Antibody Fv variants against a TIGR02450 family Trp-rich protein

The starting design is an antibody Fv that sits on a TIGR02450 family Trp-rich protein, with CDR-H2 against a helical patch and CDR-H3 and the light chain around the adjoining loop.

Target: MQSRAIRKLLHSKWTAQQVVDKQKHFIVTKLIEPECPDAPISEVEIEAVMTKRSRIISWRELDNPSHWKRGW

Starting design: VH: QVQLVQSGAEVKKPGASVKVSCKGSGYDFDDLAIHWVRQAPGQRLEWIGEIFLLDGEARYNQKFKGRVTLTVDISASTAYMELSSLRSEDTAVYYCARYERGEEVREIWGQGTLVTVSS VL: DVVMTQSPLSLPVTPGEPASISCRSSQSLVSPFGLNSLNWYLQKPGQSPQLLIYGASNRASGVPDRFSGSGSGTDFTLKISRVEAEDVGVYYCMQMFQPPYTFGQGTKVEIK

In silico complex, binder last:
């Protein structure tokens, strides 16, 4: 079952705990649809505000304080 | 204020199961993961697994494959860890923990639950 | 599994003196975003562990500035610039780079 709570991640703001390549502030821009439609969403696309570069990460990594702090 | 309150100590025989509860207070559980960690007497801390509150999915240390089940009741702000087929080496203090969401990073730990497995 | 190795395992200290604890991982802990996924914890006697340092070098909320972390990749250090009596306990490093998350053996710091 797809949880509606996961959509709270969309457009959420995150700060990288170490600035690399001028990329400090990020926004979640997409929830990545799993290959199997019954599988839970496991990945998101995040975009650095300064550079507009995007990456796909496991959204579970956002719970890791070594990597991310919530908000700007 | 943020607290995690765990259920009380348990004494079990080999082969039994134990279910430890971890109740959050003062905080909304629906946005965070709950981690479970144990510490046998005189041993290092050992990560058991984590359950993500946004989708209810858990990830486990494969050392406990098939013996541990993590669940959460969002409406009750309570996480549970059930460990089955208990052995004497499962005697340990079991902790739940989570990171506090906010501007400052803090990790909130329960007080620990002693599980003793003896025949 | 990522193996975490601490040294020393026992560290008697004199109050007011510095202390240094080493932690080595069996593989690099550097994330795609350049952060080292390494935490330090203190477990005081009879208490739950408490987070001191995350991301190798960031102090958690409420942690005194006499605690500092450094290092990158596979080699990490926790320093206490002036040890106080309240700093006794067992210090653990922990990697959060990939599951299963793993801890070092612990370093017991005690007043001599």
């Amino acid at each position: 079952m797809q949880s509606r709570a996961i959509r709270k991640l969309l457009h959420s703001k995150w700060t990288a705990q170490q600035v690399v390549d001028k990329q400090k502030h990020f926004i979640v821009t997409k929830l990545i649809e799993p290959e199997c439609p019954d599988a839970p969403i496991s990945e998101v696309e995040i975009e650095a505000v300064m550079t507009k570069r995007s990456r796909i990460i496991s959204w579970r990594e956002l719970d890791n304080p070594s990597h991310w702090k919530r908000g700007w | 204020q943020v607290q995690l309150v765990q259920s009380g100590a348990e004494v079990k025989k080999p082969g039994a199961s134990v279910k430890v509860s971890c109740k959050g207070s003062g905080y909304d559980f629906d946005d965070l993961a709950i981690h479970w960690v144990r510490q046998a007497p005189g041993q290092r801390l050992e990560w058991i697994g984590e359950i993500f509150l946004l989708d209810g999915e858990a990830r486990y240390n494969q050392k406990f494959k098939g013996r541990v089940t993590l669940t959460v009741d969002i409406s009750a702000s309570t996480a549970y860890m059930e460990l089955s087929s208990l052995r004497s080496e499962d005697t340990a203090v079991y902790y739940c923990a989570r990171y506090e969401r906010g501007e400052e990073v803090r990790e909130i730990w329960g007080q620990g639950t002693l599980v003793t497995v003896s025949s | 599994d990522v193996v975490m190795t601490q040294s020393p395992l026992s560290l008697p200290v004199t109050p007011g003196e510095p202390a240094s604890i080493s932690c080595r991982s069996s593989q690099s802990l550097v994330s795609p975003f350049g952060l080292n996924s390494l935490n330090w914890y203190l477990q005081k006697p009879g208490q739950s562990p408490q987070l001191l340092i995350y991301g190798a070098s960031n102090r958690a909320s409420g942690v005194p500035d006499r605690f500092s972390g450094s290092g990158s990749g596979t080699d990490f250090t926790l320093k206490i610039s002036r040890v106080e009596a309240e700093d006794v306990g067992v210090y653990y490093c922990m990697q959060m780079f990939q599951p299963p998350y793993t801890f070092g053996q612990g370093t017991k710091v005690e007043i001599k």

All structures and binding effects here are computed, with nothing measured. Numbering is sequential along each chain, not by an antibody scheme, and residues without a chain label are the target's.

Heavy-chain F52, L54 and D55 gather around W59, and heavy-chain H35 hydrogen-bonds to D63. Both chains enclose P65, while the light chain hydrogen-bonds to N64, S66 and H67. Like charges meet where heavy-chain E50 approaches D63 and heavy-chain R101 approaches R70. Each trial alters the template, meaning the best design so far.

Trial 1. Heavy-chain E57V+R101K replaces a CDR-H2 glutamate resting on P40 and the CDR-H3 arginine near R70. With these swaps, the binder is predicted to bind the target more avidly, and it becomes the template. The valine covers both P40 and R60, while the lysine has no settled partner. Better packing or less repulsion could be responsible.

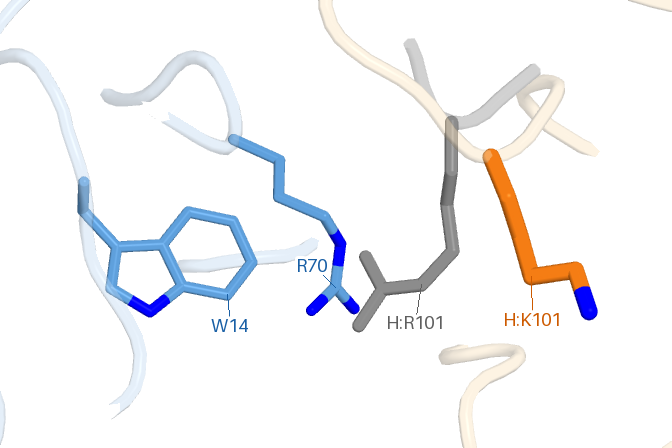
Heavy-chain R101K near W14 and R70, with the old side chain gray, the new one orange and target residues blue. Only one of the repeated predictions is pictured each time, with dashes for its possible hydrogen bonds; the text follows the consensus of the predictions, so the two can differ.

Trial 2. Heavy-chain D55E+Y99K changes the aspartate that lies on W59 and salt-bridges R60, and the CDR-H3 tyrosine against P65. Applied to the template, the pair yields a much looser predicted binder. The model cannot place it reliably, so contacts offer no explanation, though a charge beside the nonpolar proline could be costly.

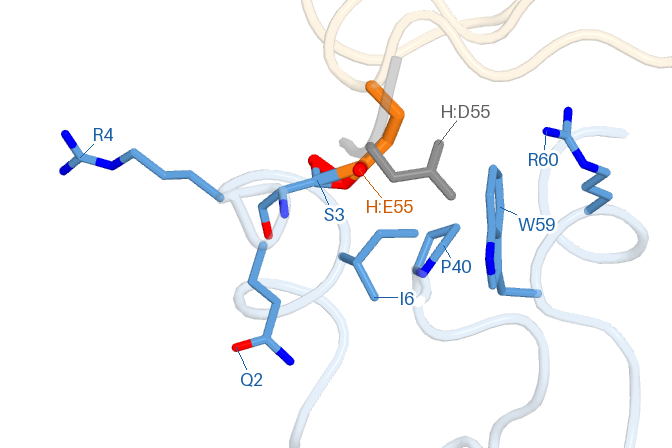
Heavy-chain D55E, with target residues including P40, W59 and R60.

Trial 3. Heavy-chain E50Y+V105T alters the CDR-H2 glutamate near D63 and a CDR-H3 valine touching P65 and K69. For this pair, the model expects binding to fall sharply. Both new residues only graze the target, and heavy-chain V57 leaves P40. Added bulk or polarity may outweigh any relief of repulsion.

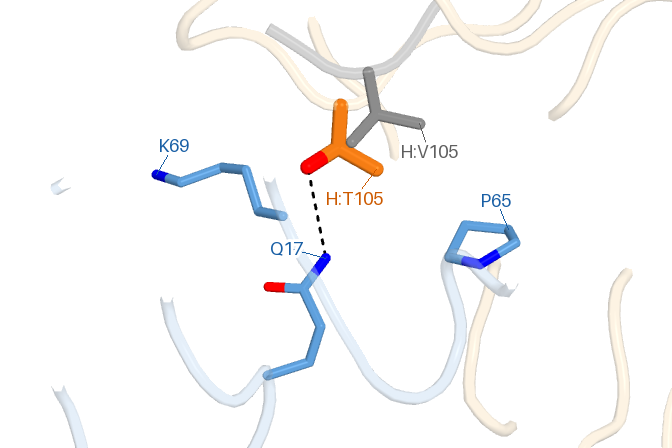
Heavy-chain V105T beside Q17, P65 and K69.

Trial 4. Heavy-chain E103Q neutralizes a CDR-H3 glutamate that brushes K69 and R70. Given this swap, the binder is expected to bind the target about as before, so the template stays. The glutamine also skims G71 and W72, but every contact remains slight, suggesting that this charge matters little.

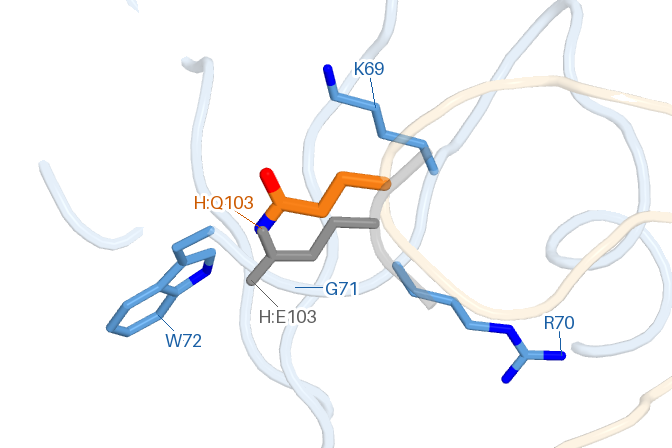
Heavy-chain E103Q beside K69, R70, G71 and W72.

Trial 5. Heavy-chain L54V shortens the CDR-H2 leucine nestled among A5, L9 and W59. With it, the binder is predicted to bind far less avidly. Valine touches A5, I6 and W59 but misses L9, and heavy-chain V57 comes off P40. This hydrophobic patch probably needs leucine's reach.

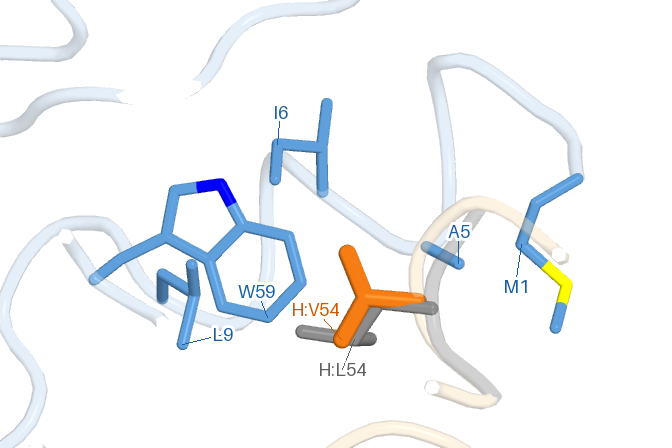
Heavy-chain L54V among A5, I6, L9 and W59.

Trial 6. Light-chain F33Y adds a hydroxyl to a CDR-L1 ring lying against R55. The swap yields a much tighter binder in the model and is carried forward. The tyrosine keeps that packing and hydrogen-bonds to R55. Farther off, heavy-chain D30 trades its salt bridge with K8 for one with R70, and heavy-chain K101 bonds to the D63 backbone. The gain may owe as much to this resettling as to the local bond.

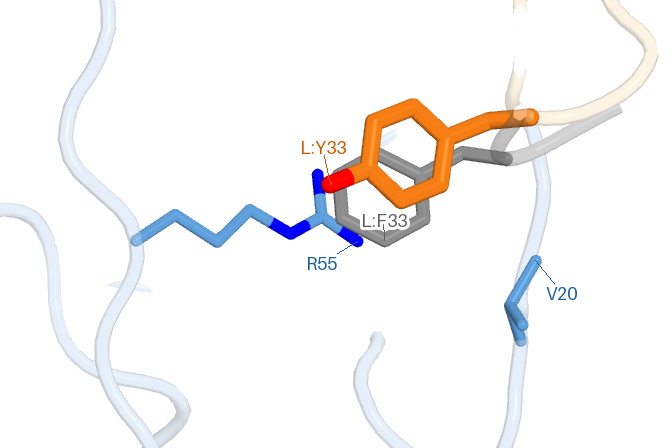
Light-chain F33Y near V20 and R55.

Trial 7. Heavy-chain L32W+V105N changes a CDR-H1 leucine against L62 and D63, and the valine on P65 and K69. The model expects binding to fall steeply. No trustworthy pose emerges, so crowding by tryptophan is only a guess, as is a mismatch between polar asparagine and the valine's nonpolar seat.

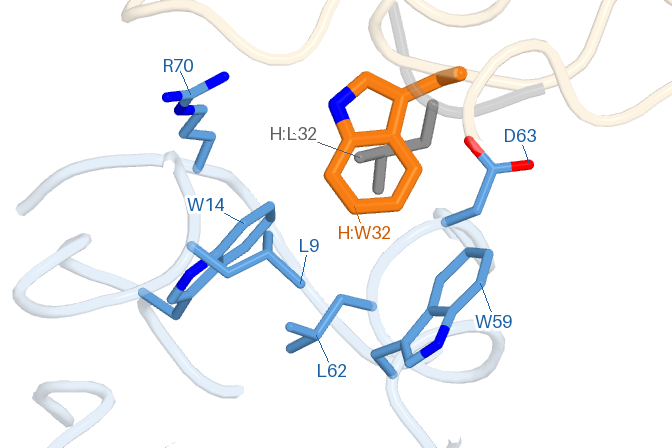
Heavy-chain L32W, with target residues including W59, L62 and D63.

Trial 8. Heavy-chain R59K + light-chain S37A replaces a CDR-H2 arginine grazing R60 and a CDR-L1 serine hydrogen-bonded to H67. Given both, the binder is predicted to bind worse. Alanine cannot make the serine's bond, the lysine brings its charge close to R60, and CDR-H3 loses hydrogen bonds to L62, D63 and K69. Either swap could be the cause.

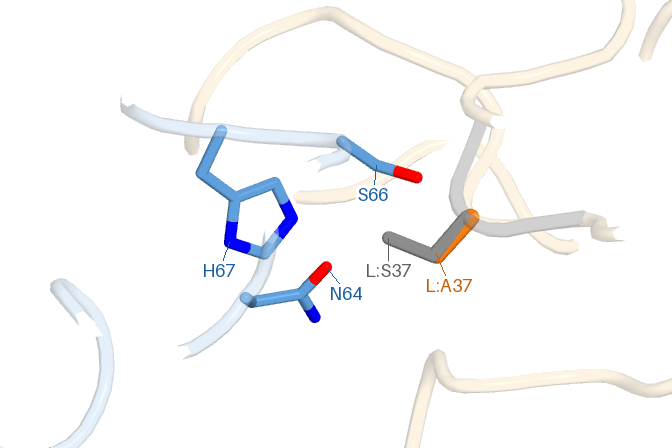
Light-chain S37A beside N64, S66 and H67.

Trial 9. Heavy-chain K101L + light-chain Y33F removes the lysine now bonded to the L62 and D63 backbone, and the hydroxyl bonded to R55. With these swaps, the binder is expected to bind less avidly. Leucine retains the packing on D63 and P65 and a main-chain bond to R70, but its side chain cannot donate hydrogen bonds. The phenylalanine merely brushes Q18. Since this also undoes trial 6, the leucine's share is uncertain.

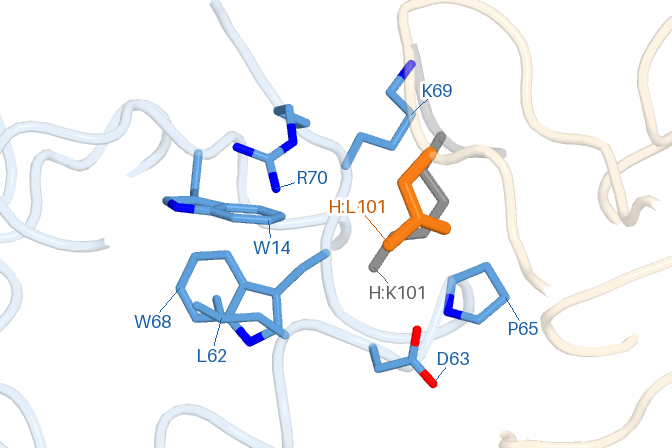
Heavy-chain K101L, with target residues including L62, D63, P65 and R70.

Trial 10. Heavy-chain D30Y + light-chain Y33A changes the CDR-H1 aspartate paired with R70 and the tyrosine on R55. The pair yields a binder predicted to be about equivalent to the template, which stays. The new tyrosine lies against R70, the alanine loses R55, and light-chain S37 gains a bond to N64. Either gains offset losses, or neither the salt bridge nor the R55 contact is essential.

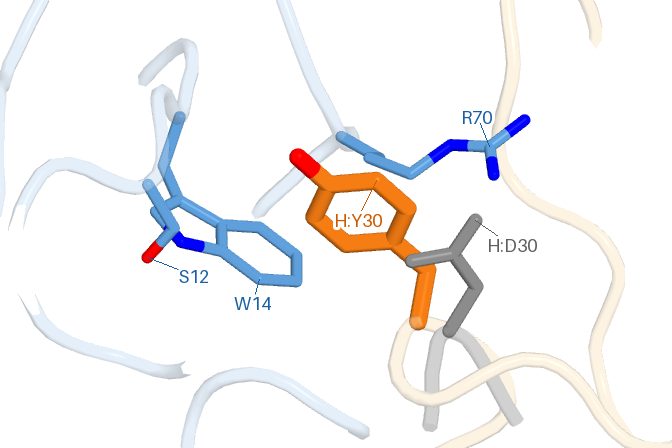
Heavy-chain D30Y near S12, W14 and R70.

Trial 11. Heavy-chain F52G+Y99F removes the ring covering W59 and R60 and takes the hydroxyl off the tyrosine on P65. For this pair, the model expects binding to fall. The new phenylalanine still meets P65, whereas glycine hardly reaches W59 or R60. Lost packing is a plausible cause, despite a new salt bridge from heavy-chain E50 to R60, but the swaps are not tested separately.

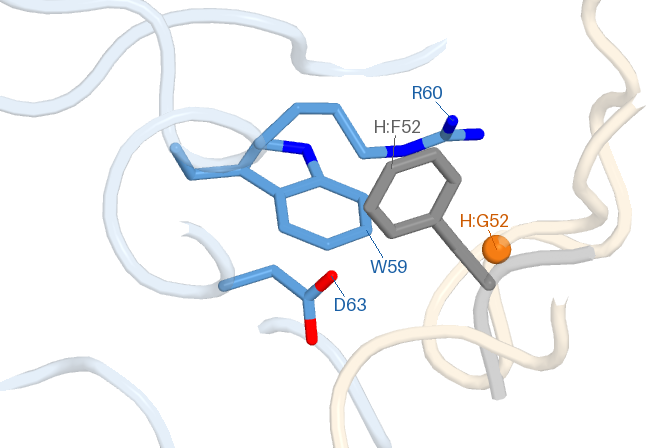
Heavy-chain F52G beside W59, R60 and D63.

Trial 12. Heavy-chain R59E reverses the charge of the arginine at the fringe of R60. Given this swap, the binder is predicted to bind far worse. The glutamate finds no steady partner, heavy-chain D30 loses its packing and salt bridge with R70, and heavy-chain V57 leaves P40. Local contacts do not explain so large a loss; perhaps the arginine supports the binder's own loops.

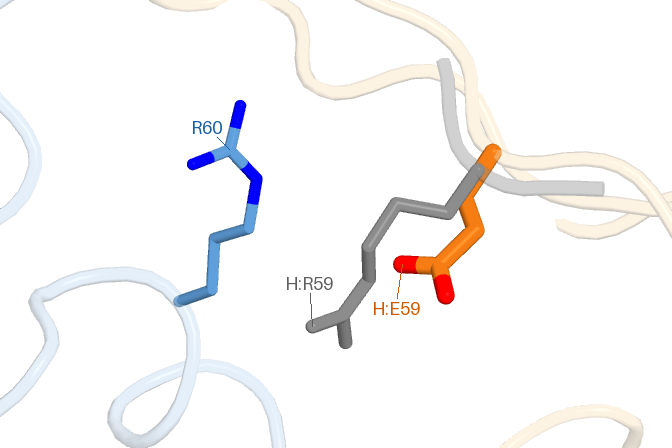
Heavy-chain R59E near R60.

Trial 13. Heavy-chain D30L + light-chain N36P replaces the aspartate paired with R70 and a CDR-L1 asparagine just touching S66. With these swaps, the binder is expected to bind more avidly, and both enter the template. Leucine rests against R70, which now forms salt bridges with heavy-chain D28 and D31. The proline's backbone accepts a hydrogen bond from S66. A better seat for R70, a stiffer CDR-L1 or both could account for the gain.

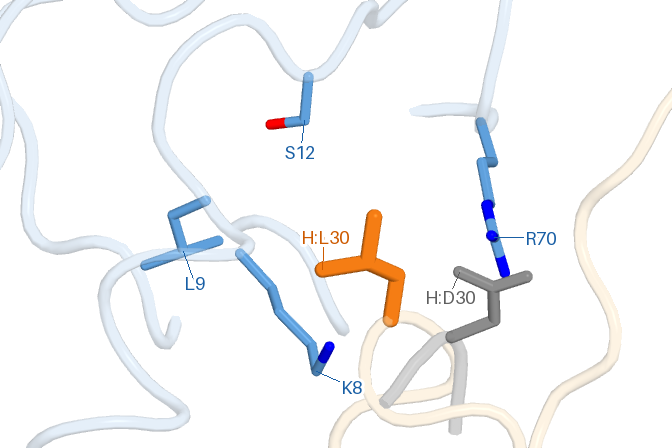
Heavy-chain D30L near K8, L9, S12 and R70.

Trial 14. Heavy-chain D28S+F29Y changes one of those aspartates and its CDR-H1 neighbor, which lies on A5 and K8. The pair yields a binder computed to be on a par with the template, and is not kept. Serine gives up the salt bridge, while tyrosine preserves the ring's contacts. Heavy-chain D31 may be enough to balance R70.

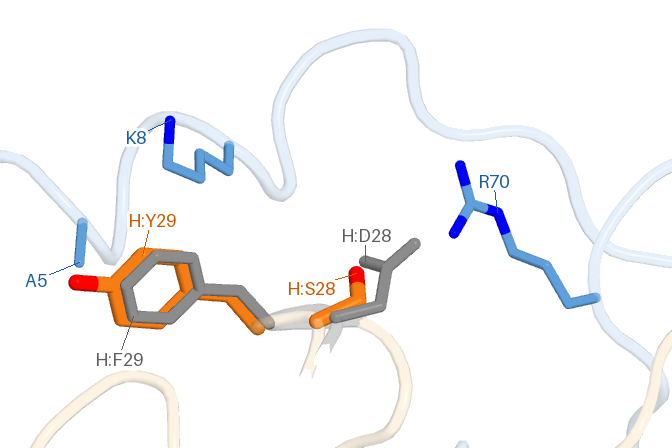
Heavy-chain D28S+F29Y beside A5, K8 and R70.

Trial 15. Heavy-chain K101L + light-chain L35G replaces the lysine bonded to L62 and D63, and a CDR-L1 leucine that covers Q17 and Q18 and shares a main-chain bond with S66. The model expects binding to fall. The new leucine again packs without the lysine's side-chain bonds, and glycine makes only a backbone bond to Q18. Both losses may contribute.

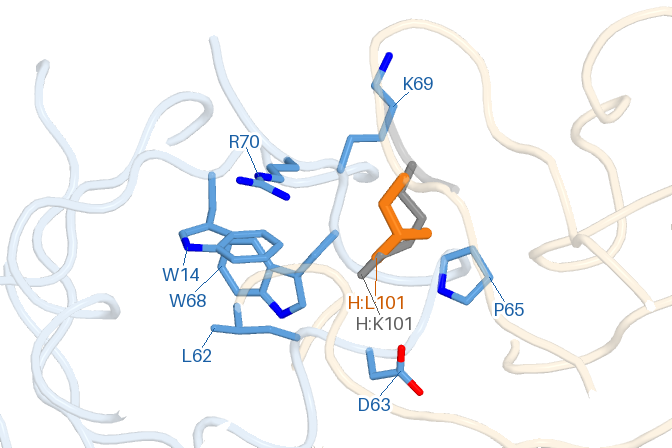
Heavy-chain K101L amid target residues including W14, L62, D63 and P65.

Trial 16. Heavy-chain A33K+R59Y alters a CDR-H1 alanine whose backbone bonds to D63, and the arginine grazing R60. Given these swaps, the binder is predicted to bind much worse. The lysine salt-bridges D63 and the tyrosine hydrogen-bonds to R60, but heavy-chain H35 loses D63 and heavy-chain V57 loses P40. The new contacts seem to displace a better arrangement.

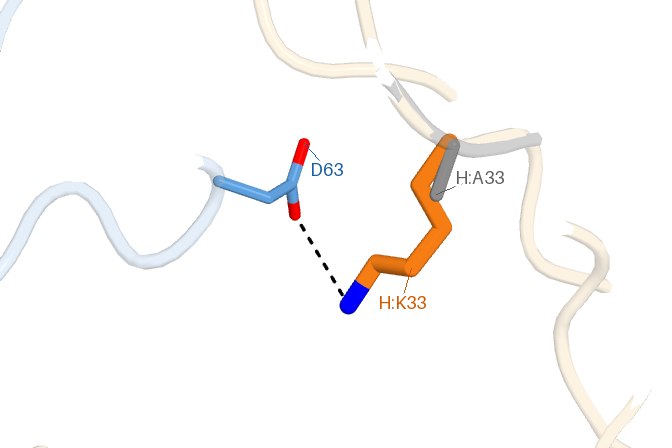
Heavy-chain A33K beside D63.

Trial 17. Heavy-chain F52W+K101S enlarges the ring on W59 and R60 and shortens the residue reaching the L62 and D63 backbone. With this pair, the binder is expected to bind far less avidly. Tryptophan extends onto D63, which loses its bond to heavy-chain A33, and serine contacts only K69 and R70. Crowding at D63, the missing amine or both may be to blame.

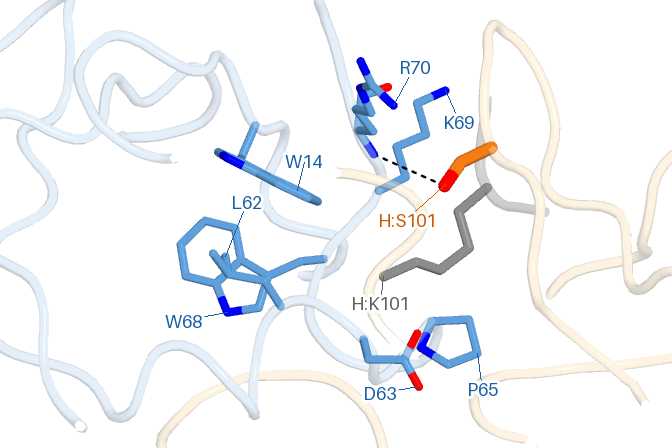
Heavy-chain K101S, with target residues including L62, D63, K69 and R70.

Trial 18. Heavy-chain F52I+K101Q changes the same ring on W59 and R60 and the same backbone-binding lysine. The pair yields a far looser predicted binder. Isoleucine still meets W59 and R60, but glutamine engages only R70, and heavy-chain L32 and V57 lose packing contacts. The interface appears to shift, though neither swap can be singled out.

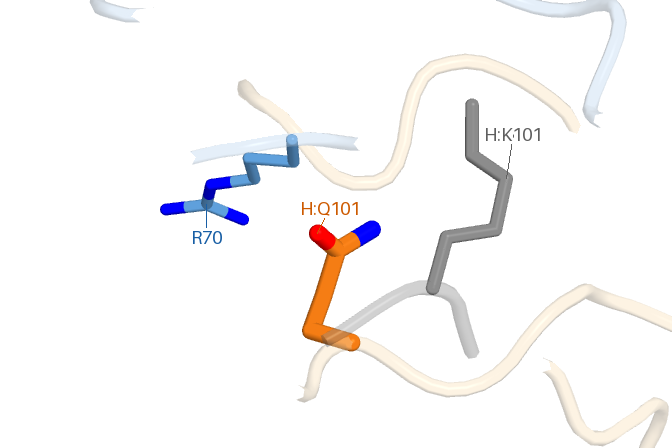
Heavy-chain K101Q near R70, with the old binder laid onto the new pose.

The highest-ranked design is the template from trial 13, carrying heavy-chain D30L+E57V+R101K and light-chain F33Y+N36P. It is predicted to bind far better than the start, and its interface is modelled with confidence.

Final design: VH: QVQLVQSGAEVKKPGASVKVSCKGSGYDFLDLAIHWVRQAPGQRLEWIGEIFLLDGVARYNQKFKGRVTLTVDISASTAYMELSSLRSEDTAVYYCARYEKGEEVREIWGQGTLVTVSS VL: DVVMTQSPLSLPVTPGEPASISCRSSQSLVSPYGLPSLNWYLQKPGQSPQLLIYGASNRASGVPDRFSGSGSGTDFTLKISRVEAEDVGVYYCMQMFQPPYTFGQGTKVEIK

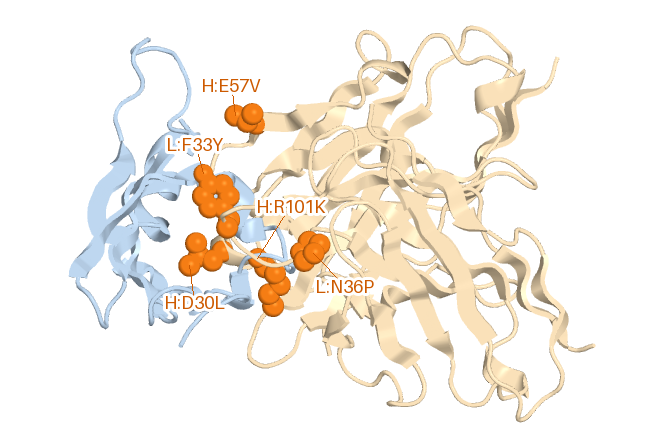
The whole final complex, with the target pale blue, the binder pale orange and side chains that differ from the start as orange spheres.

The predictions favor a binder that covers the W59 patch with well-fitted nonpolar side chains: heavy-chain L32 and F52, and heavy-chain L54 reaching to L9. Alongside, heavy-chain D55 pairs with R60 and heavy-chain V57 rests on P40, a contact missing from every large loss that has a reliable pose.

From L62 to H67, they favor hydrogen bonds around a packed P65. Heavy-chain A33 and H35 hold D63, heavy-chain K101 reaches the target backbone, and heavy-chain Y99 joins light-chain Y54 and M96 against the proline. Light-chain L35, P36 and S37 bond along the same loop. Every variant that replaces the lysine ranks lower, although each carries a second swap.

The edges look more forgiving. R70 suits a nonpolar residue at heavy-chain position 30 with an acid nearby, and heavy-chain position 103 needs no charge. Tyrosine is favored over phenylalanine at light-chain position 33, though it ends up against I57 and H67 instead of R55, and alanine is tolerated in one pairing.

The clearest things to avoid are valine at heavy-chain position 54 and glutamate at heavy-chain position 59. Paired swaps also argue, less directly, against extra bulk around D63, polar residues at heavy-chain position 105 and a charge at heavy-chain position 99.